Minibinder variants against a Rhodospirillaceae PTS EIIA protein

The target was the PTS EIIA type-2 domain-containing protein from Rhodospirillaceae bacterium.

Target sequence: MPIDTIISPEAIVPLLRGTSERSVTSTLAKKASNVIEIDSSQMSDAIRSQTPSALQHLSTGAAILHITLPNQKTPRAVFARLATRVEFTTAKDEPFDLILLLVTGESKNNQHLQLLAEISRLFRDRSLCDKLRGSTTSDAIYALLTGRSS

Starting binder, the first reference: NELEEMFENFAKFMEELTHAEDLMVIFSYIFNQVKIIIASSKKKNRKLQEKLEYLAENFEERGGGDVDEEEIKEFFRELMEIFREFEDEEDED

A model of the two together, with the target as the first chain:
Amino acid sequence: MPIDTIISPEAIVPLLRGTSERSVTSTLAKKASNVIEIDSSQMSDAIRSQTPSALQHLSTGAAILHITLPNQKTPRAVFARLATRVEFTTAKDEPFDLILLLVTGESKNNQHLQLLAEISRLFRDRSLCDKLRGSTTSDAIYALLTGRSS
Amino acid sequence: NELEEMFENFAKFMEELTHAEDLMVIFSYIFNQVKIIIASSKKKNRKLQEKLEYLAENFEERGGGDVDEEEIKEFFRELMEIFREFEDEEDED
């Protein structure tokens, strides 16, 4: 399942200025409610109830926040580039400035695993992450994430 | 059953991964699925929920360092033991 099937330019926050877990979560939840037709408070509640186990950091400074919602039919993603590096938990030493919110439903096959492995490989790519940090528009970030422009 | 088949497929997928970061991402997904399944059970099992919380705390402590593939696979095996205990208790009643 290619990443271009789960994200659109309108699901990209090219510069998120929040500096706290609460502000980042609120912005992600609001963006998600605009693109996957979920109530913003429901999305915020799901993020709060599923973290910290739903959040995985990568050595590149990217993070993957994977939220499961029982009624979600198809995978959907929101991507944000943060103005500053943020930590989500007080016990964690791994700040991030790139985050992908992935929202999936229940699945009994390997489709979500294959998608997550593909996303992990994408965000392990330090060159790509550096290009994402240098991008200022949703269209540029979308092109980098999907490979639609070189 | 369908749940058992699902987690056998997860185990096979985990064994084929070679990058620790990919394993960590996949383990996090699988852990969250197990957590949701156990929390959704009509038979509340506080002991299993505490085992899951303990496993999560250990994973977060180790995940901040140089965790290798075998450590992540060991966390996965512990998670599967918790899930098997859950299945056994569901079948006994």
């Amino acid at each position: 399942m290619p990443i271009d099937t789960i994200i659109s330019p309108e699901a990209i926050v090219p510069l998120l200025r929040g500096t706290s877990e609460r502000s980042v979560t609120s912005t992600l939840a609001k963006k998600a409610s605009n693109v996957i037709e979920i109530d913003s408070s429901q999305m915020s509640d799901a993020i709060r109830s599923q973290t910290p186990s739903a959040l995985q950091h990568l050595s590149t400074g990217a993070a993957i926040l994977h939220i499961t919602l029982p009624n979600q039919k198809t995978p959907r993603a929101v991507f944000a580039r943060l103005a500053t590096r943020v930590e989500f938990t007080t016990a964690k030493d791994e700040p991030f400035d790139l985050i992908l919110l992935l929202v999936t439903g229940e699945s009994k096959n390997n489709q979500h695993l294959q998608l997550l492995a593909e996303i992990s490989r994408l965000f392990r790519d330090r060159s790509l992450c550096d290009k994402l940090r240098g991008s200022t528009t949703s269209d540029a970030i979308y092109a980098l994430l999907t490979g639609r422009s070189s | 059953n369908e749940l058992e088949e699902m987690f056998e497929n997860f185990a096979k997928f985990m064994e084929e991964l070679t990058h620790a970061e990919d394993l960590m991402v996949i383990f996090s997904y699988i852990f969250n699925q197990v957590k949701i399944i156990i929390a959704s059970s009509k038979k509340k099992n506080r002991k299993l929920q505490e085992k899951l919380e303990y496993l999560a705390e250990n994973f977060e402590e180790r995940g901040g360092g140089d965790v290798d593939e075998e450590e992540i696979k060991e966390f996965f095996r512990e998670l599967m033991e918790i899930f098997r205990e859950f299945e056994d208790e569901e079948d006994e009643d």

All structures and binding changes described here were predicted by computation, and none was measured.

Variant 1. Changing binder phenylalanine 31 and glycine 63, both to glutamate, was predicted to impair binding severely. Phe31 had rested against target Ser53, while Gly63 had no lasting contact. The variant could not be placed reliably on the target, so neither edit could be singled out.

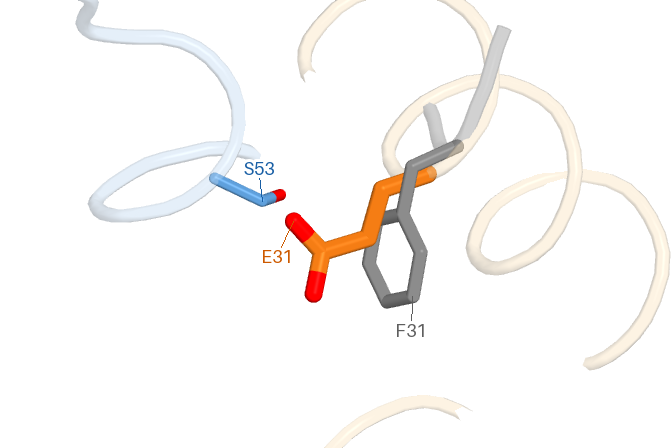
Phenylalanine 31 to glutamate, with the old side chain in gray, the new one in orange and target Ser53 in blue. Here and below, any dashes link polar atoms that lie close in one sampled model; the text follows the consensus of the predictions, so the two can differ.

Variant 2. With serine 28 to glycine and glutamate 89 to isoleucine, computed binding held about level, and the reference stayed. Glycine lacked the hydroxyl that had hydrogen-bonded to the backbone of target Ser53, and binder Tyr29 lost its hold on target His112. Position 89 made no steady contact either way. The Ser53 bond seemed dispensable in this design.

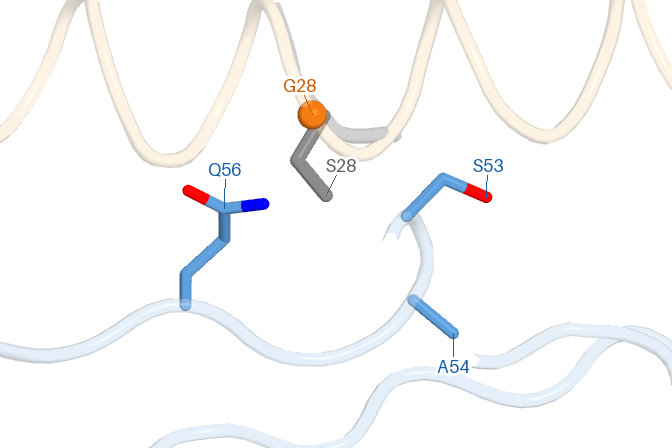
Serine 28 to glycine, beside target Ser53, Ala54 and Gln56.

Variant 3. Histidine 19 to asparagine and serine 40 to arginine were predicted to improve binding, and both entered the reference. Asn19 still lay against target Arg124, though without the histidine's hydrogen bond. Arg40 formed a salt bridge with target Glu106, where the short serine had had no partner. Binder Ser28 and the Tyr29 backbone also gained hydrogen bonds to target His66, and binder Ile36 settled against target Gln50. The benefit could have come from either edit, possibly through these indirect gains.

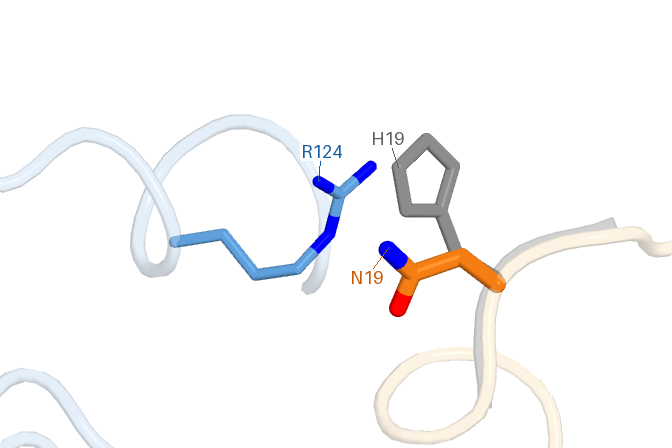
Histidine 19 to asparagine, beside target Arg124.

Variant 4. Computed binding went down sharply with valine 25 to serine and tyrosine 29 to phenylalanine. Val25 had sat among target Gln56, Ile64, Leu116 and Ser120. The binder now adopted a different pose, with Phe29 in that patch, away from the tyrosine's partners on the target, His66, His112 and Leu113. A small polar serine probably covered the patch poorly, and phenylalanine had no hydroxyl for His112, but the effects were not separated.

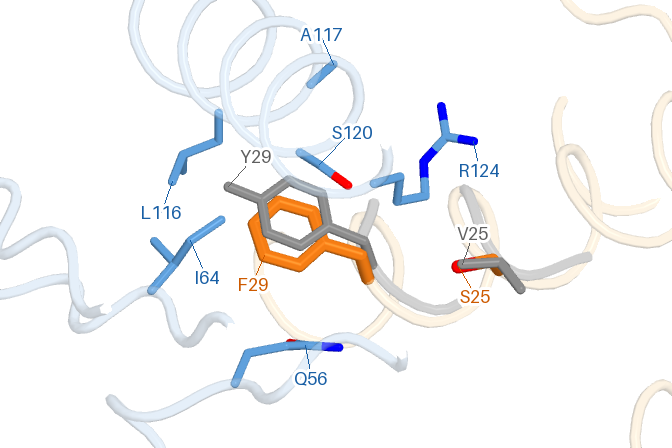
Tyrosine 29 to phenylalanine and valine 25 to serine near target Gln56, Ile64, Leu116 and Ser120, with the old binder overlaid on the new pose.

Variant 5. Aspartate 22 to alanine with phenylalanine 31 to tyrosine was predicted to impair binding greatly. Asp22 had hydrogen-bonded to target Ser120 and formed salt bridges with target Arg121 and Arg124, which alanine could not do. Tyr31 kept the contact with target Ser53, making the missing carboxylate the likelier cause.

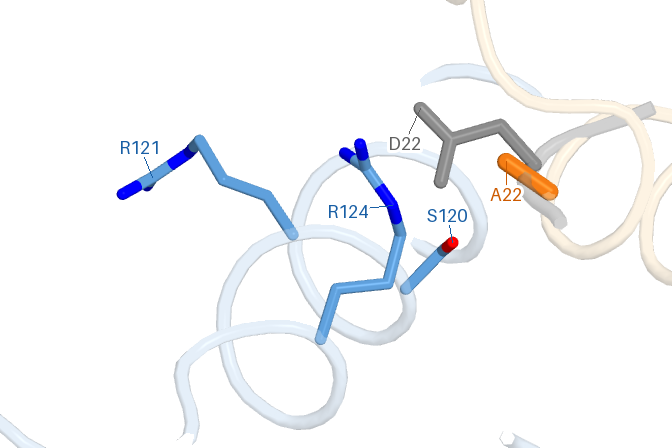
Aspartate 22 to alanine, facing target Ser120, Arg121 and Arg124.

Variant 6. After asparagine 9 to tyrosine and glutamine 33 to methionine, computed binding went down. Tyr9 gained packing against target Leu113, but Met33 could not replace the glutamine's hydrogen bond to target Thr68. Binder Ser28 also traded its bonds to target Ser53 and His66 for one to Gln56. The added packing apparently did not offset the polar losses.

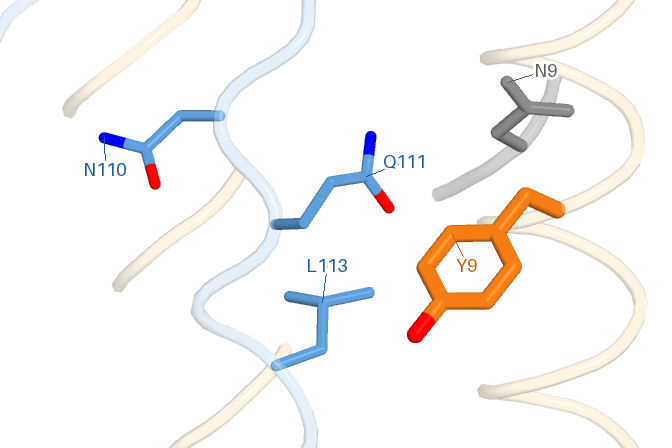
Asparagine 9 to tyrosine, near target Asn110, Gln111 and Leu113.

Variant 7. Glutamate 21 to histidine and glutamate 60 to lysine were predicted to impair binding. Glu21 had lain against target Leu58 and hydrogen-bonded to the side chain and backbone of target Ser59, whereas His21 kept only the contact with target Arg124. Lys60 lost touch with target Pro52. A carboxylate, as a good hydrogen-bond acceptor, probably suited the Ser59 loop better than the ring did.

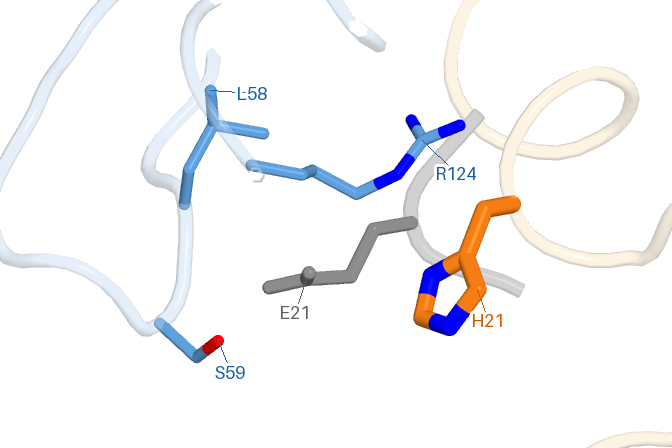
Glutamate 21 to histidine, with target Leu58, Ser59 and Arg124.

Variant 8. Methionine 6 to phenylalanine plus asparagine 19 to glutamine sent computed binding far down. No dependable model of the complex emerged. Met6 had only grazed target Ser107 and Asn19 had leaned on target Arg124, contacts that did not explain so large a drop.

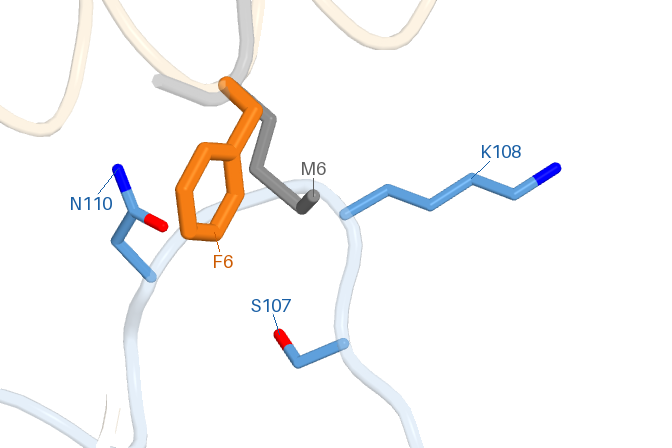
Methionine 6 to phenylalanine, near target Ser107, Lys108 and Asn110.

Variant 9. With glutamate 60 to glutamine and glutamate 69 to valine, computed binding went up, and this variant became the reference. Glu60 had packed against target Pro52, while Gln60 only brushed Pro52 and Thr90. Position 69 remained without a steady partner, and binder Asp22 gained packing against target Arg124. Removing negative charge near target Glu94 may have helped, but the contacts gave no clear explanation.

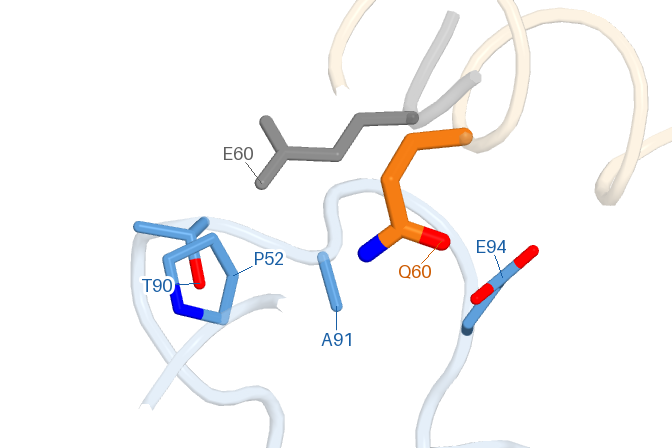
Glutamate 60 to glutamine, near target Pro52, Thr90, Ala91 and Glu94.

Variant 10. Phenylalanine 10 to tryptophan and asparagine 32 to histidine were predicted to impair binding. Trp10 only skimmed target Leu113, against which the phenylalanine had packed. His32 kept hydrogen bonds to target Gln50 and Ser53 but lost contact with target His66, and binder Ser28 lost its bonds to Ser53 and His66. Either larger side chain may have disturbed the fit.

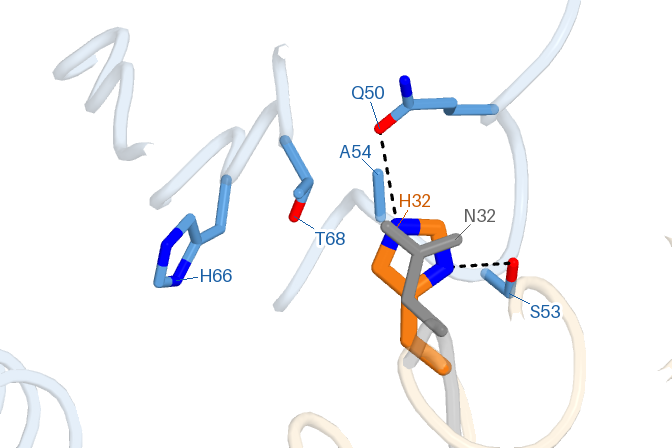
Asparagine 32 to histidine, among target Gln50, Ser53, Ala54 and His66.

Variant 11. When serine 28 to glycine was paired with arginine 40 to lysine, computed binding went down. Lys40 preserved the salt bridge to target Glu106, but Gly28 gave up hydrogen bonds to target Ser53 and His66 and packing against target Gln56. Glycine had been tolerated in variant 2, before Ser28 engaged His66, so the serine may since have become more valuable.

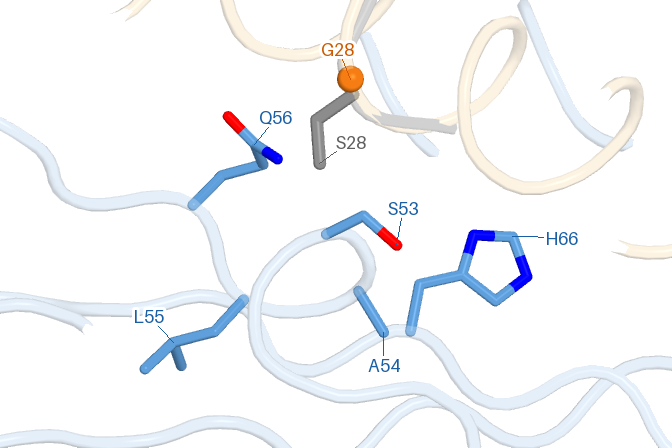
Serine 28 to glycine, beside target Ser53, Gln56 and His66.

Variant 12. Alanine 39 to glutamine with arginine 77 to glutamate was predicted to impair binding. Neither position touched the target steadily before or after. Binder Ser28, Tyr29 and Asn32 nevertheless lost interactions with target His66, suggesting an indirect effect whose origin was unclear.

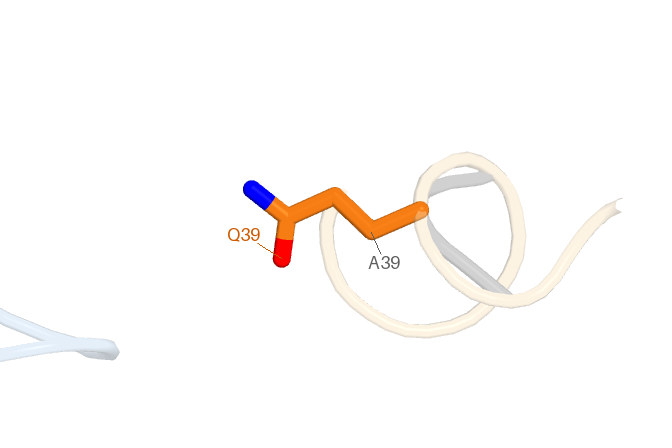
Alanine 39 to glutamine, with no target residue near enough to draw.

Variant 13. Following alanine 11 to lysine and asparagine 32 to histidine, computed binding went down steeply. Position 11 had no stable contact in either form. His32 again bonded to target Gln50 and Ser53 but lacked the asparagine's packing against target Ala54 and His66, and the bonds from binder Ser28 and Tyr29 to His66 disappeared. Together with variant 10, this suggested that histidine fitted poorly here, although it was never tried alone.

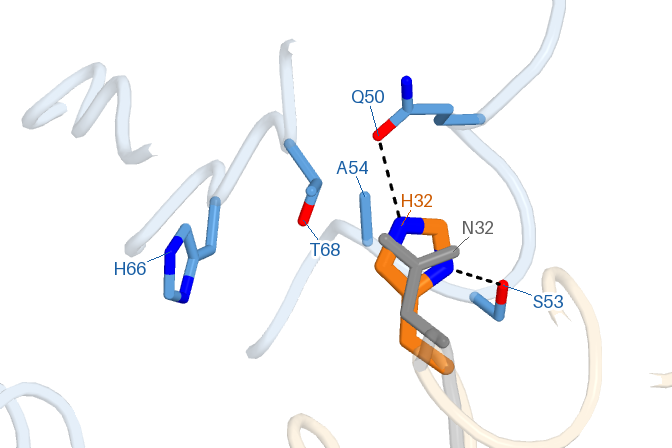
Asparagine 32 to histidine, with target Gln50, Ser53, Ala54 and His66.

Variant 14. Glutamate 21 to arginine and aspartate 22 to leucine were predicted to impair binding severely. The variant had no reliable placement. The edits removed the acids that had engaged target Ser59, Ser120, Arg121 and Arg124, and a positive charge beside those arginines was probably repelled.

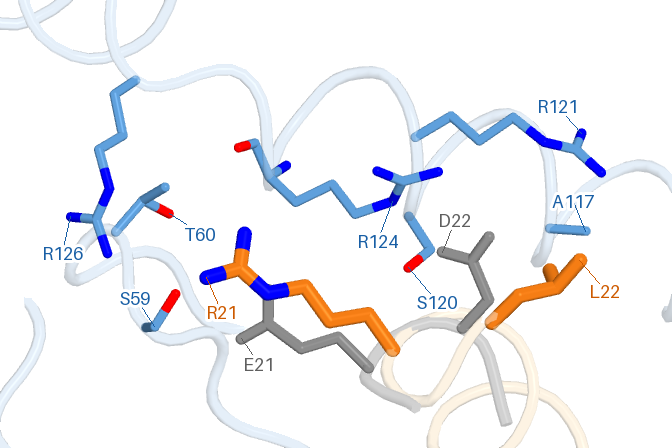
Glutamate 21 to arginine and aspartate 22 to leucine near target Ser59, Ser120, Arg121 and Arg124, with the variant overlaid on the earlier pose.

Variant 15. With methionine 24 to isoleucine and arginine 40 to tyrosine, computed binding went far down. Ile24 lost the methionine's contact with target Gln56, Tyr40 lost the salt bridge to target Glu106, and the pose shifted. The shorter, branched isoleucine may have lacked the necessary reach, though the tyrosine could also have contributed.

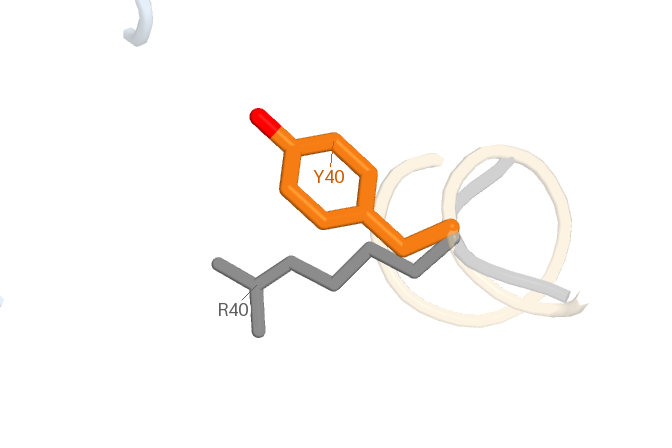
Arginine 40 to tyrosine, with the old binder overlaid on the new pose and no target residue near enough to draw.

Variant 16. Arginine 40 to aspartate and glutamine 60 to lysine left computed binding essentially unchanged, and neither was kept. Asp40 lost the bridge to target Glu106, while Lys60 lightly touched target Pro52 and Asp93. Either the bridge mattered little or a lysine near target acids made up for it. The tolerance of Lys60 also pointed to His21 as the likelier problem in variant 7.

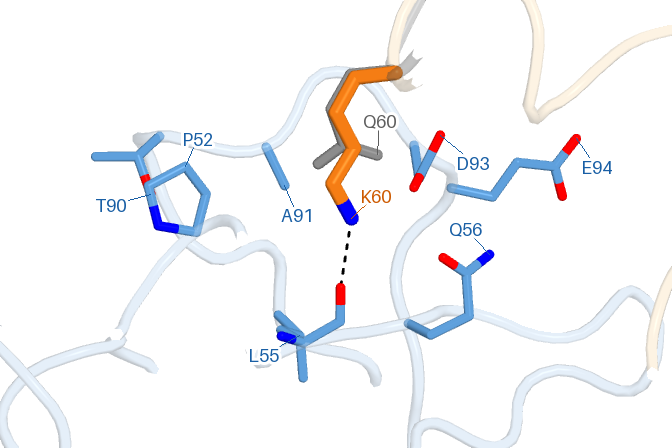
Glutamine 60 to lysine, near target Pro52, Thr90, Asp93 and Glu94.

Variant 17. Phenylalanine 10 to isoleucine and aspartate 22 to glutamate were predicted to impair binding greatly. Ile10 still met target Leu113. Glu22 kept the salt bridges to target Arg121 and Arg124 but lost the hydrogen bond to target Ser120, and binder Ser28 lost its bond to target His66. Length as well as charge seemed to matter at position 22, although losing the Phe10 ring may have shared the blame.

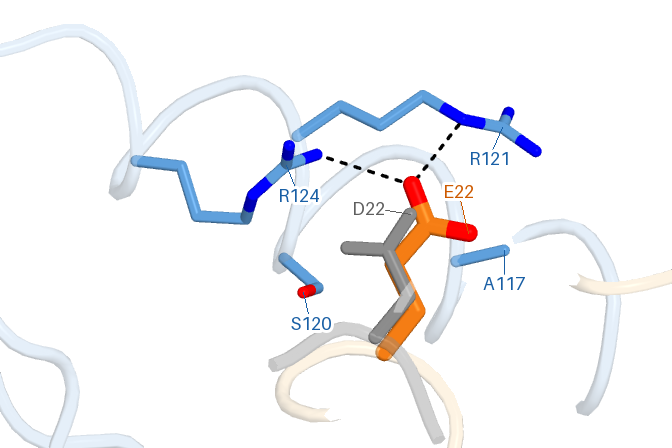
Aspartate 22 to glutamate, facing target Ala117, Ser120, Arg121 and Arg124.

The best design was variant 9, predicted to bind far better than the start. It carried histidine 19 to asparagine, serine 40 to arginine, glutamate 60 to glutamine and glutamate 69 to valine.

Final binder: NELEEMFENFAKFMEELTNAEDLMVIFSYIFNQVKIIIARSKKKNRKLQEKLEYLAENFQERGGGDVDVEEIKEFFRELMEIFREFEDEEDED

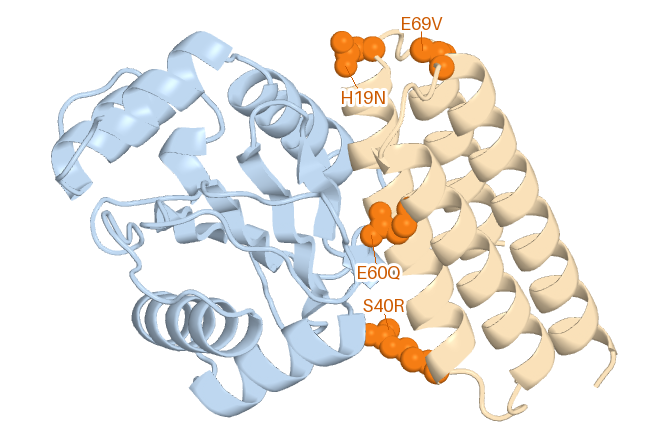
The final complex, with the target in pale blue, the binder in pale orange and side chains that differ from the start as orange spheres.

The predictions favored an interface carried by the binder's second helix, though paired edits left each position's role an inference. One end called for acids: Glu21 for the target's Ser59 loop and the short Asp22 for target Ser120, Arg121 and Arg124. The middle called for nonpolar side chains, with Met24 against target Gln56, and Val25 and Ile26 covering target Ile64, Leu113 and Leu116. Binder Tyr29 combined ring packing with a hydrogen bond to target His112, while Phe10 and Phe13 from the first helix added aromatic cover over target Leu113.

Around target His66, the predictions favored compact polar residues, Ser28 and Asn32, followed by Gln33 bonding to target Thr68. Lost hydrogen bonds to His66 recurred among variants with lower computed binding. Binder Arg40 reached target Glu106, but that bridge did not appear essential. The changes to avoid were removing the acids at binder positions 21 and 22, lengthening Asp22, enlarging Asn32, stripping the hydrogen-bonding groups from positions 28, 29 and 33, and giving up the nonpolar fit at positions 24 and 25.